# Nanobody design against a bacterial MerR-type helix-turn-helix protein

The surface covered by this nanobody is a helical face of a bacterial HTH MerR-type domain-containing protein, together with the short strands and loops beside it. The structures and binding outcomes described here all come from computation, and none has been measured.

Target sequence, possibly one domain of a longer protein: MEKMYYSIGEVAQILGESTSLVRFWSTTFSDFIKPVRNKKGNRLFTAEDLATYKTIHHLVKERGLTLEGTKKRLKDNKEGEDRTVDIIASLNSIKSQLAEIKDMMG

Starting nanobody (VHH): QVQLQESGGGLVQPGGSLRLSCAASGSVLSISDVGWYRQAPGKQREPVAISLDDGSLWYAEPVKGRFTISRDNAQNKVYLQMNSLKPEDTAVYYCWLNDAATDRDSWGQGTQVTVSS

Backbone model:
């Protein structure tokens, strides 16, 4: 069952890695991993963060990428996703504009 | 917040050596992850050598066998011994610490290392 937030310990357990590694990667990949902090100041990760951790773990441990290569792969994937989101937003804007024009003609 | 101050950077010829030093405020080093990152012009900041509080050491592939990270927990200092320096090692080197008690990152202001003939 997917949780709203995961602790450092939970991420480490899921990855099979130490909590120290999870903290190191949170810092190293801070452009992609965006934890929130609870009242005590402890990091809490979203399901999206966990998915990012799993991707990093796969690329580094199974595919053998360097940390720099992994950052580049994540950056390239994010730019592709942003382009897709921009296209969808543009299509929705065009749809809304067409609806407004239709209303004005009626 | 832990404050970090680097020293030991400078200009060195290829094949030379430098030893970077990082002084940390307070007595938190023994429970902290520590290390060195670097940033060359136009590039992202990257980790170079990391000493985790669980005893693990990690080195970036281009520096393995040439760089050595060490700690002096009693003096609250972290060191980076850089041997066989190459022009591609030219960068600003930053000391990094994560205080396990507060789970907060701290960064130094950086020290310039330039490897040039």
């Amino acid at each position: 069952m997917e949780k709203m937030y995961y602790s450092i310990g939970e991420v480490a357990q899921i990855l099979g890695e130490s909590t120290s590694l999870v903290r190191f990667w949170s810092t190293t990949f801070s452009d992609f991993i965006k934890p929130v902090r609870n009242k005590k100041g402890n990091r809490l990760f979203t399901a999206e963060d966990l998915a990012t951790y799993k991707t990093i773990h796969h690329l580094v441990k199974e595919r053998g990428l360097t940390l720099e290569g992994t950052k580049k792969r994540l950056k390239d994937n994010k730019e592709g996703e942003d382009r897709t989101v921009d296209i969808i937003a543009s299509l929705n804007s065009i749809k809304s504009q067409l609806a407004e024009i239709k209303d004005m003609m009626g | 917040q832990v404050q970090l101050q680097e020293s030991g950077g400078g200009l060195v010829q290829p094949g030379g050596s430098l030893r970077l030093s990082c002084a940390a405020s307070g007595s938190v080093l023994s429970i902290s992850d520590v290390g060195w990152y670097r940033q060359a012009p136009g590039k992202q900041r990257e980790p170079v050598a990391i000493s985790l509080d669980d005893g693990s050491l990690w080195y970036a592939e281009p520096v393995k066998g040439r760089f050595t990270i060490s700690r002096d927990n009693a003096q609250n200092k972290v060191y980076l011994q850089m041997n066989s320096l190459k022009p591609e090692d030219t960068a600003v080197y930053y000391c990094w610490l994560n205080d396990a008690a507060t789970d907060r990152d701290s960064w130094g202001q950086g020290t310039q290392v330039t490897v040039s003939s």

Residues are numbered sequentially along each chain, not by an antibody scheme. Mutations are always in the binder, and each variant is made from and compared with the incumbent, the best design so far. The first incumbent is the starting nanobody, which has no reliably modelled position on the target.

## Asp103→Gln

Asp103→Gln in CDR3 gives a poorer predicted binder. It trades a negative charge for a longer, neutral amide, but neither design docks reliably, so contacts cannot explain the loss. The starting design stays.

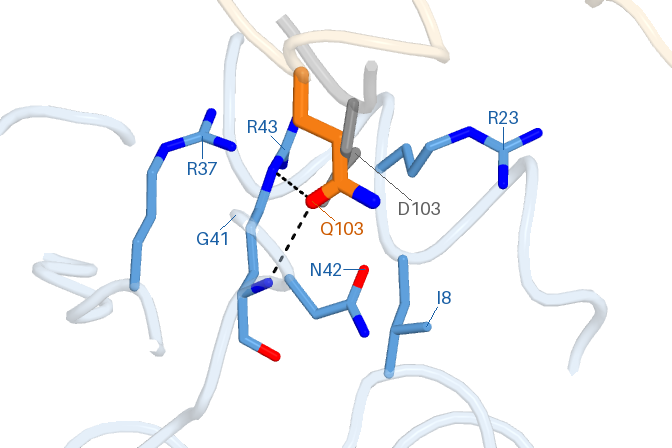
Asp103→Gln near target Arg23, Arg37 and Arg43, with the old side chain gray, the new one orange and target residues blue. Here and below, any dashes link polar atoms that lie close in one sampled model; a bond that most other predictions lack is treated as absent in the text.

## Asp33→Met/Leu52→Ile

The predicted effect of Asp33→Met/Leu52→Ile is negative. CDR1 exchanges an acid for a flexible hydrophobic side chain, and CDR2 gains a β-branched one. The pose remains uncertain, neither mutation can be singled out, and both are dropped.

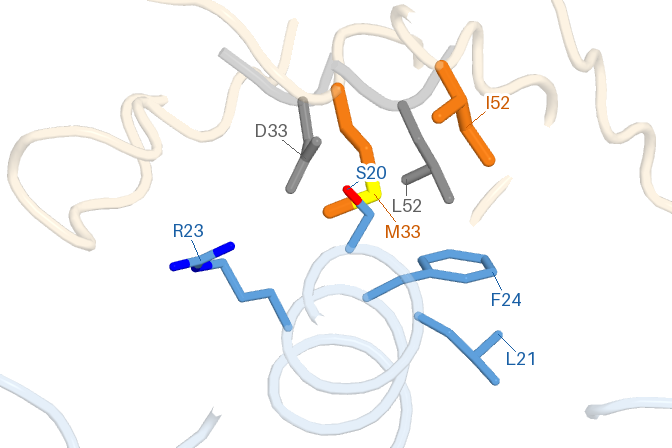
Asp33→Met/Leu52→Ile with target Ser20, Leu21, Arg23 and Phe24.

## Asn98→Glu

Asn98→Glu also makes a poorer predicted binder and is discarded. This CDR3 side chain becomes longer and negatively charged, but there is still no dependable interface in which to interpret the change.

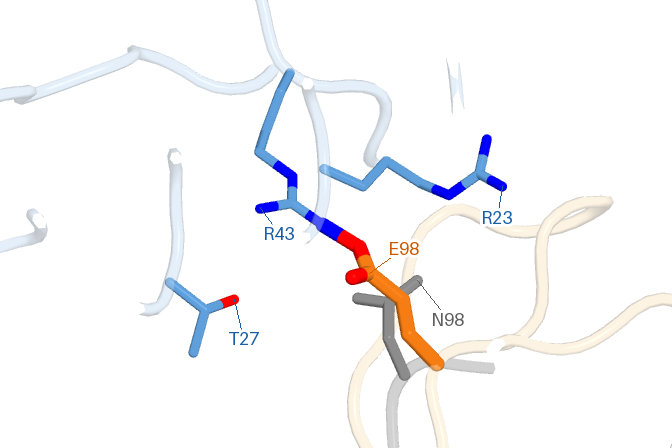
Asn98→Glu with target Arg23, Thr27 and Arg43.

## Asp103→Ser

For Asp103→Ser, the predicted effect is negative. Like glutamine, the small serine removes a charge from CDR3 and leaves the docking unresolved. Aspartate is retained.

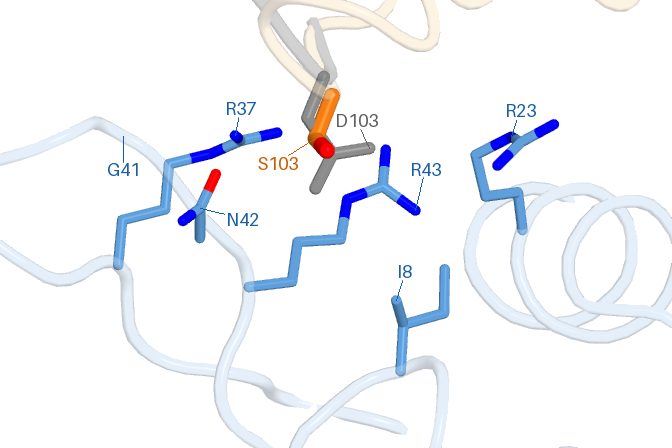
Asp103→Ser near target Arg23, Arg37, Asn42 and Arg43.

## Thr102→Trp

With Thr102→Trp, the nanobody is a poorer predicted binder. A bulky aromatic group in CDR3 brings no settled pose, and the reason for the decline is unclear. The starting design remains the incumbent.

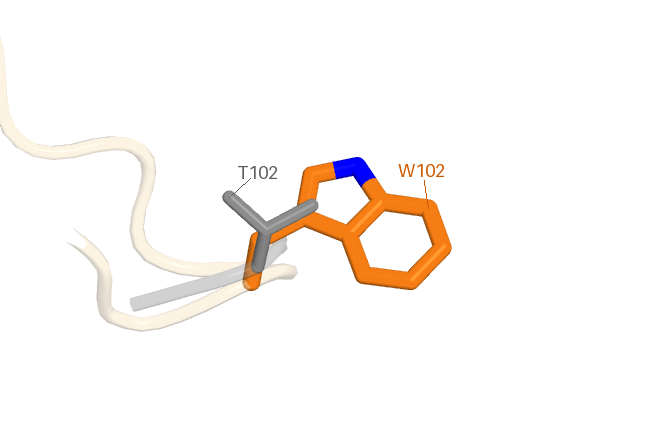
Thr102→Trp, with no target residue close enough to be drawn.

## Asp33→Pro/Asp53→Glu

Asp33→Pro/Asp53→Glu gives a far better predicted binder and becomes the incumbent. The model now has a well-defined pose. In CDR1, Pro33 rests against target Ser20 and Arg23. In CDR2, Glu53 hydrogen-bonds to target Thr19 and Ser20, and also engages Ser20 through packing and a backbone hydrogen bond.

Proline may stiffen CDR1, while glutamate's extra methylene may bring its carboxylate within reach of the hydroxyls on the target helix. The mutations arrive together, so the credit belongs to the pair.

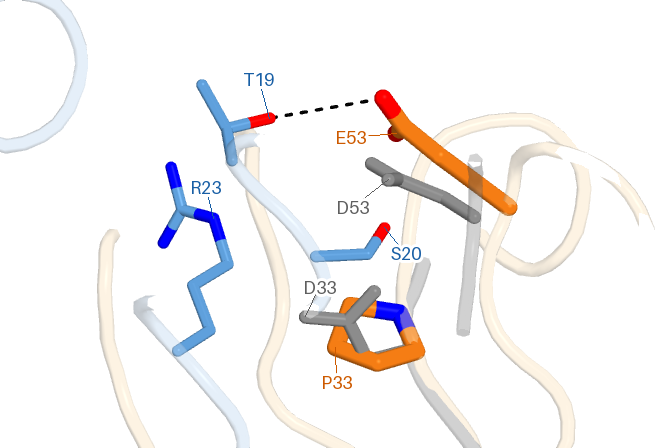
Asp33→Pro/Asp53→Glu with target Thr19, Ser20 and Arg23, the earlier binder superposed on the variant's pose.

## Ile50→Leu/Leu52→Ile

The predicted effect of Ile50→Leu/Leu52→Ile in CDR2 is negative, and the swap is not kept. Position 50 touches target Phe24 with either side chain. Leu52 lies against both Ser20 and Phe24 of the target, whereas Ile52 reaches only Ser20.

Binder Glu53 also loses its packing and backbone hydrogen bond with Ser20, and binder Asn98 loses its hydrogen bond to target Arg43. Since the new residues are isomers of the old, shape probably matters here as well as hydrophobicity.

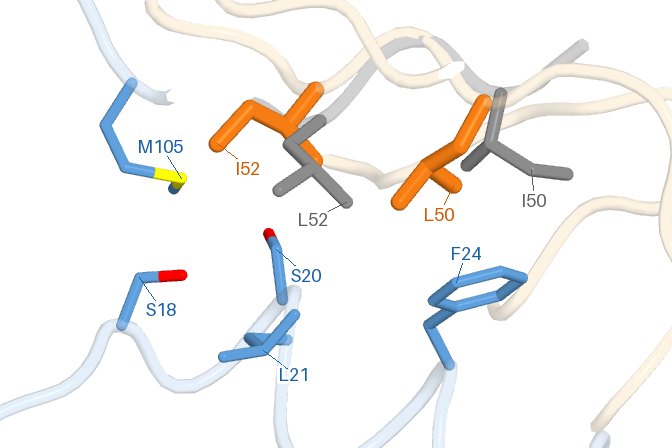
Ile50→Leu/Leu52→Ile with target Ser20, Leu21 and Phe24.

## Asp103→Glu

Asp103→Glu yields a poorer predicted binder. In the incumbent, Asp103 forms salt bridges with target Arg23, Arg37 and Arg43. Glu103 keeps the backbone-mediated hydrogen bonds to Arg37 and Arg43 and packs against target Ile8 and Asn42, but makes none of the salt bridges. Binder Asn98 again loses its bond to Arg43.

The charge is unchanged, which suggests that the arginine cluster needs a carboxylate at aspartate's shorter reach. Asp103 stays.

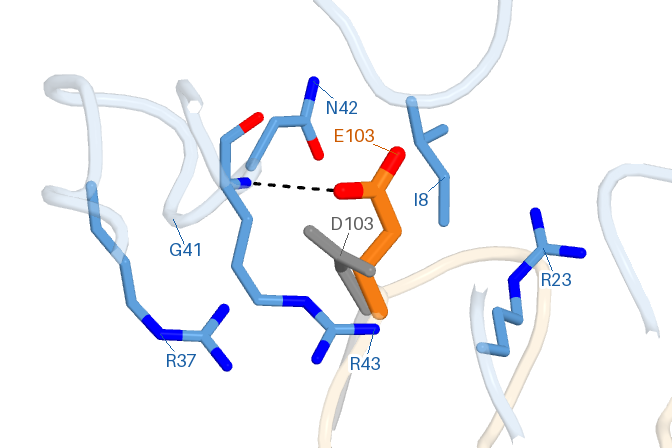
Asp103→Glu with target Ile8, Arg23, Arg37, Asn42 and Arg43.

## Leu52→Gly/Trp58→Arg

Leu52→Gly/Trp58→Arg has a strongly negative predicted effect and is rejected. In the incumbent's CDR2, Leu52 covers target Ser20 and Phe24, and Trp58 covers Phe24 and Leu67. The variant no longer docks reliably. Removing one hydrophobic side chain and making the other charged plausibly strips the cover from Phe24, though their separate contributions are unknown.

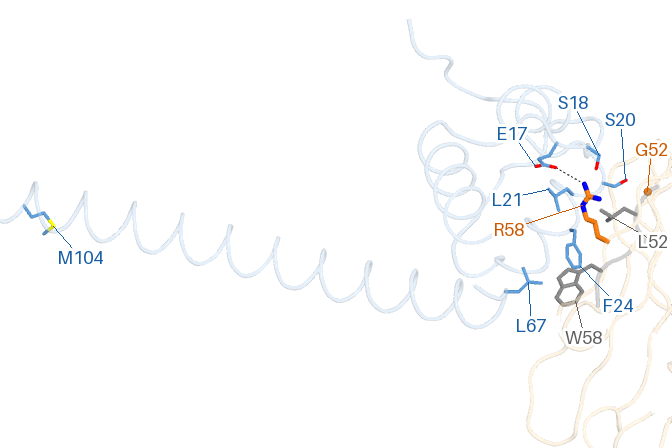
Leu52→Gly/Trp58→Arg with target Ser20, Leu21, Phe24 and Leu67.

## Asp105→Thr

The predicted effect of Asp105→Thr in CDR3 is neutral. Asp105 packs against target Thr27 and hydrogen-bonds to it, while threonine only grazes it. Binder Trp96 picks up a hydrogen bond to Thr27 and contact with target Arg23, which may offset the loss. The incumbent is unchanged.

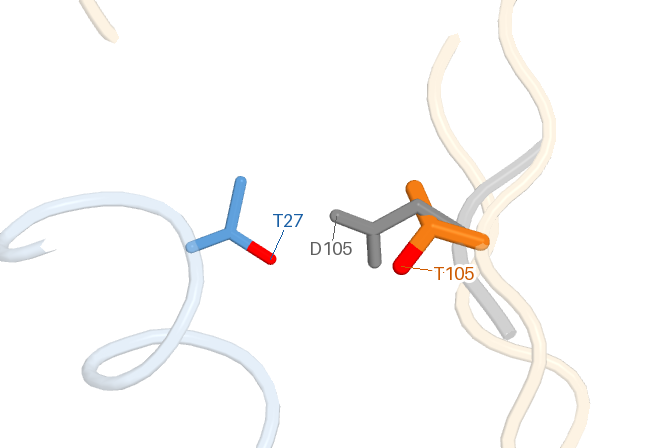
Asp105→Thr with target Thr27.

## Leu52→Pro

Leu52→Pro makes the nanobody a poorer predicted binder, so leucine stays. Proline still meets target Ser20 but falls short of Phe24, and neighboring binder Glu53 loses its packing and backbone hydrogen bond with Ser20. The pattern resembles that of the Ile52 variant, suggesting that leucine both reaches the aromatic ring and helps position the next residue.

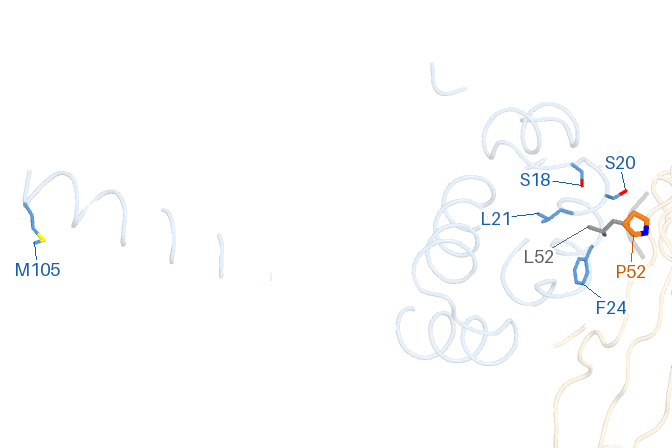
Leu52→Pro with target Ser18, Ser20, Leu21 and Phe24.

## Leu52→Gln

Leu52→Gln has a negative predicted effect and is set aside. Glutamine hydrogen-bonds to target Ser18 and lies against Ser20 and Leu21, but gives up Phe24. Binder Glu53 also stops packing on Ser20. A new polar contact apparently does not repay the loss of leucine's nonpolar fit.

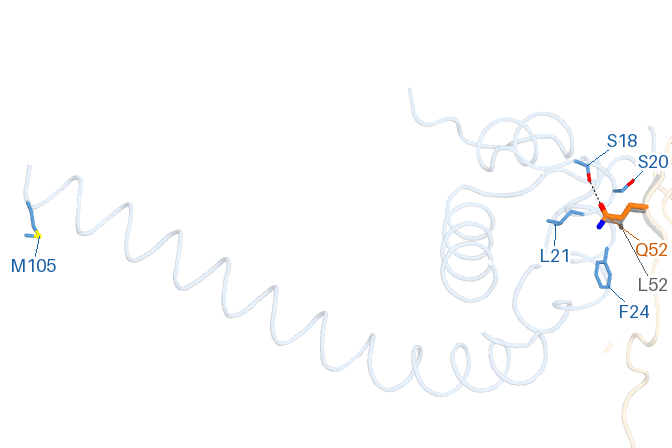
Leu52→Gln with target Ser18, Ser20, Leu21 and Phe24.

## Asp103→His

Asp103→His is a far poorer predicted binder, and the incumbent stands. The salt-bridged aspartate gives way to a bulkier, mostly neutral ring, and the model loses its defined pose. Histidine probably can neither balance the target's clustered arginines nor fit between them. This agrees with the declines for glutamine, serine and glutamate at this position.

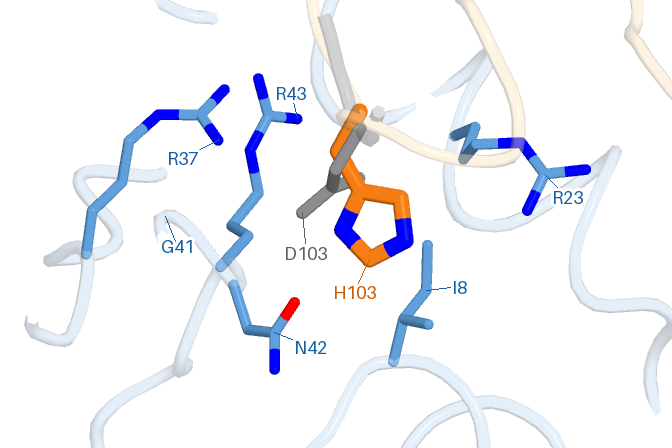
Asp103→His with target Arg23, Arg37, Asn42 and Arg43.

## Trp58→Tyr

The predicted effect of Trp58→Tyr is positive, and this variant becomes the incumbent. Tyrosine sits in CDR2 against target Phe24 and Leu67, just as tryptophan does. The smaller aromatic ring may fit this hydrophobic patch more comfortably, but the unchanged partners do not explain the gain.

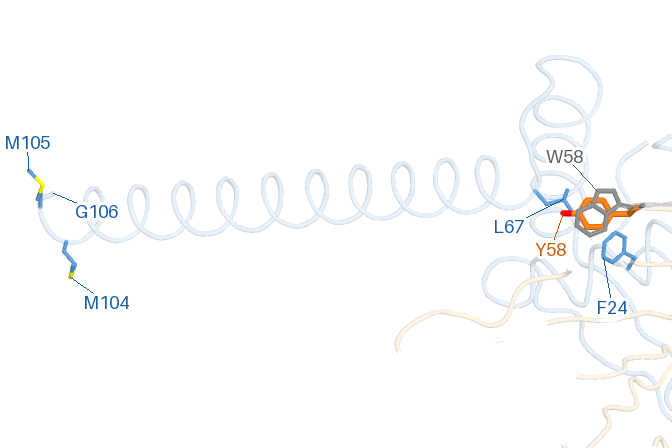
Trp58→Tyr with target Phe24, Leu67, Met104 and Met105.

## Glu53→Ser/Asn98→Phe

Glu53→Ser/Asn98→Phe is about as good a predicted binder as the incumbent and is not adopted. In the current incumbent's model, Glu53 only packs against target Ser20, whereas Ser53 hydrogen-bonds to it through side chain and backbone. In CDR3, Asn98 hydrogen-bonds to target Arg23 and Arg43, and Phe98 simply packs against them.

Elsewhere, binder Pro33 loses contact with Ser20 and Arg23, and binder Asp103 loses its salt bridge to Arg23. Gains and losses may cancel, so neither mutation can be called neutral alone.

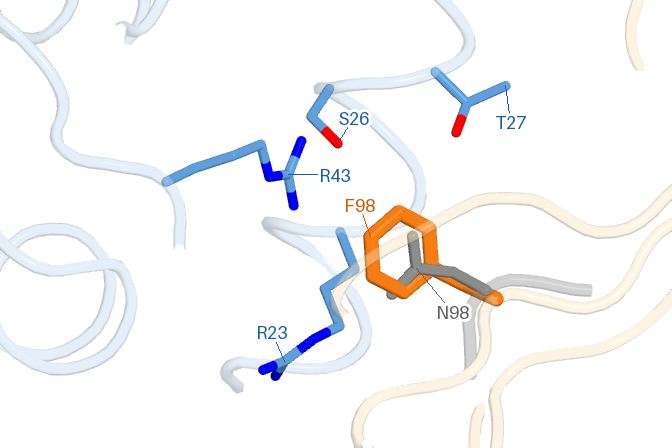
The Asn98→Phe mutation with target Arg23, Ser26, Thr27 and Arg43.

## Ile50→Lys

For Ile50→Lys, the predicted effect is strongly negative. Ile50 in CDR2 rests on target Phe24, and with lysine there the nanobody has no dependable pose. Burying a charge against this nonpolar patch is probably costly. Isoleucine is retained.

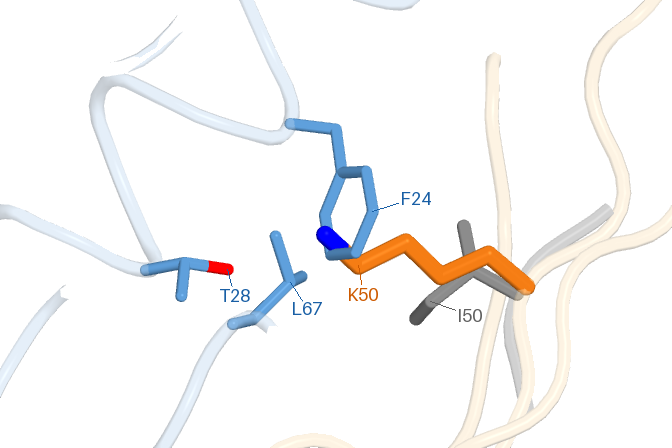
Ile50→Lys with target Phe24, Thr28 and Leu67, the variant superposed on the earlier design's pose.

## Asn98→Asp

Asn98→Asp gives a better predicted binder and is carried forward. Aspartate keeps asparagine's size and its packing against target Arg23, while the hydrogen bonds to Arg23 and Arg43 become salt bridges. The hydrogen bond to target Thr27 passes from binder Asp105, which loses contact with it, to binder Trp96.

A short acid seems well matched to these arginines. The earlier decline with Glu98 could reflect its greater length or the poorly docked starting design in which it was tried.

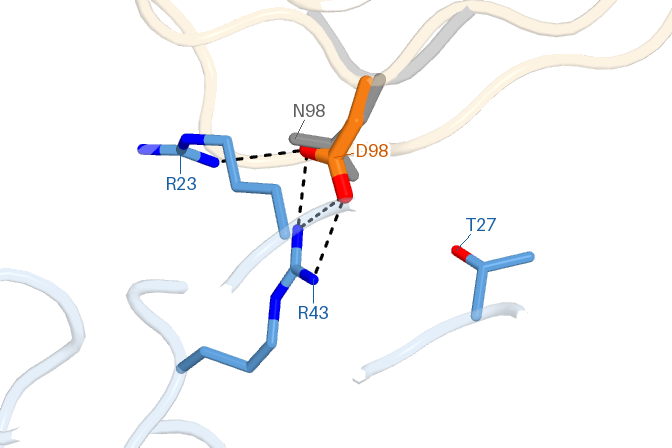
Asn98→Asp with target Arg23, Thr27 and Arg43.

## Arg104→Leu

Arg104→Leu leaves predicted binding essentially unchanged. Arg104 in CDR3 sits close to the like charge of target Arg37, yet packs against Arg37 and Gly41 and hydrogen-bonds to the Gly41 backbone. Leucine removes the repulsion but only brushes target Arg37 and Arg43.

In the binder framework, Tyr37 gains contact with target Phe24 and Gln44 gains a hydrogen bond to target Asp31. These changes appear to balance out, and arginine stays.

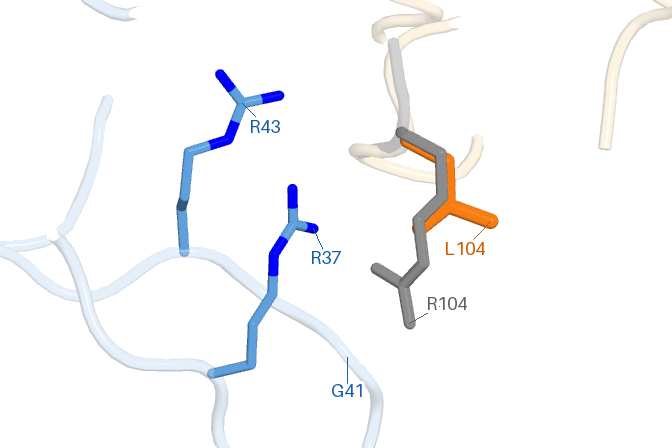
Arg104→Leu with target Arg37, Gly41 and Arg43.

## Val34→Met

Val34→Met has a positive predicted effect and is kept. Neither side chain at this CDR1 position makes a lasting contact with the target. However, binder Tyr37 now packs against target Phe24, and binder Glu53 gains contact with target Ser18 and a hydrogen bond to the Ser20 backbone. The benefit is probably indirect, perhaps through internal packing that adjusts the binding face.

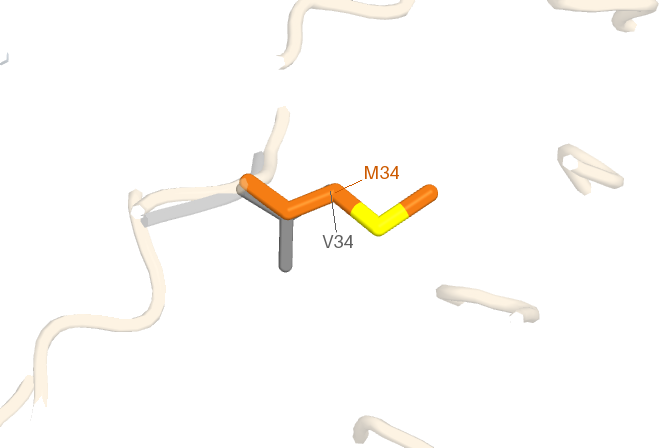
Val34→Met, with no target residue near enough to be drawn.

## The resulting design

The best design overall carries Asp33→Pro/Val34→Met/Asp53→Glu/Trp58→Tyr/Asn98→Asp. It is a far better predicted binder than the starting nanobody, and its interface is modelled with confidence.

Final sequence: QVQLQESGGGLVQPGGSLRLSCAASGSVLSISPMGWYRQAPGKQREPVAISLEDGSLYYAEPVKGRFTISRDNAQNKVYLQMNSLKPEDTAVYYCWLDDAATDRDSWGQGTQVTVSS

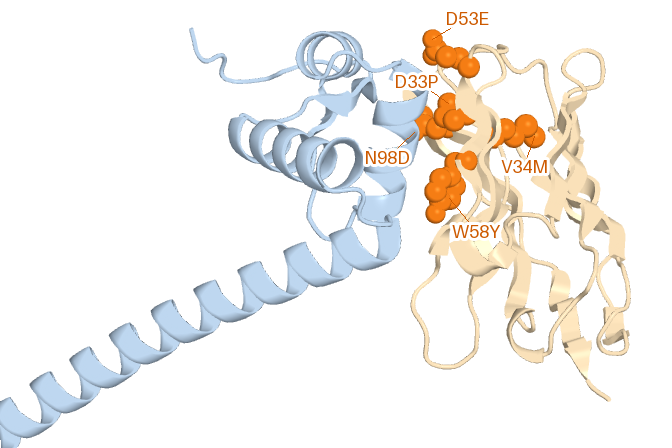
The whole final complex, with the target pale blue, the binder pale orange and the side chains that differ from the start as orange spheres.

## What this target wants from a binder

The predictions favor nonpolar cover around target Phe24, supplied by binder Ile50, Leu52 and Tyr58 together with Tyr37, Pro47 and Trp96. Leucine is preferred at 52, where it also reaches target Ser20 and Leu21. At 58, which also meets target Leu67, tyrosine outperforms tryptophan. Variants that put a positive charge on this patch, or a shorter, β-branched or polar residue at 52, all fare worse, although some carry a second mutation.

At target Arg23 and Arg43, the predictions favor short acids, with aspartate at binder positions 98 and 103. Position 103 is especially strict, as lengthening the acid or removing its charge lowers predicted binding.

Around target Ser18, Thr19 and Ser20, the favored arrangement is binder Pro33 for packing and Glu53 for hydrogen bonding, supported as a pair. Methionine is preferred at binder position 34 even without direct contact, while positions 104 and 105 tolerate the substitutions tried. The features to protect in further designs are the close hydrophobic fit on Phe24 and the short carboxylates facing the arginines.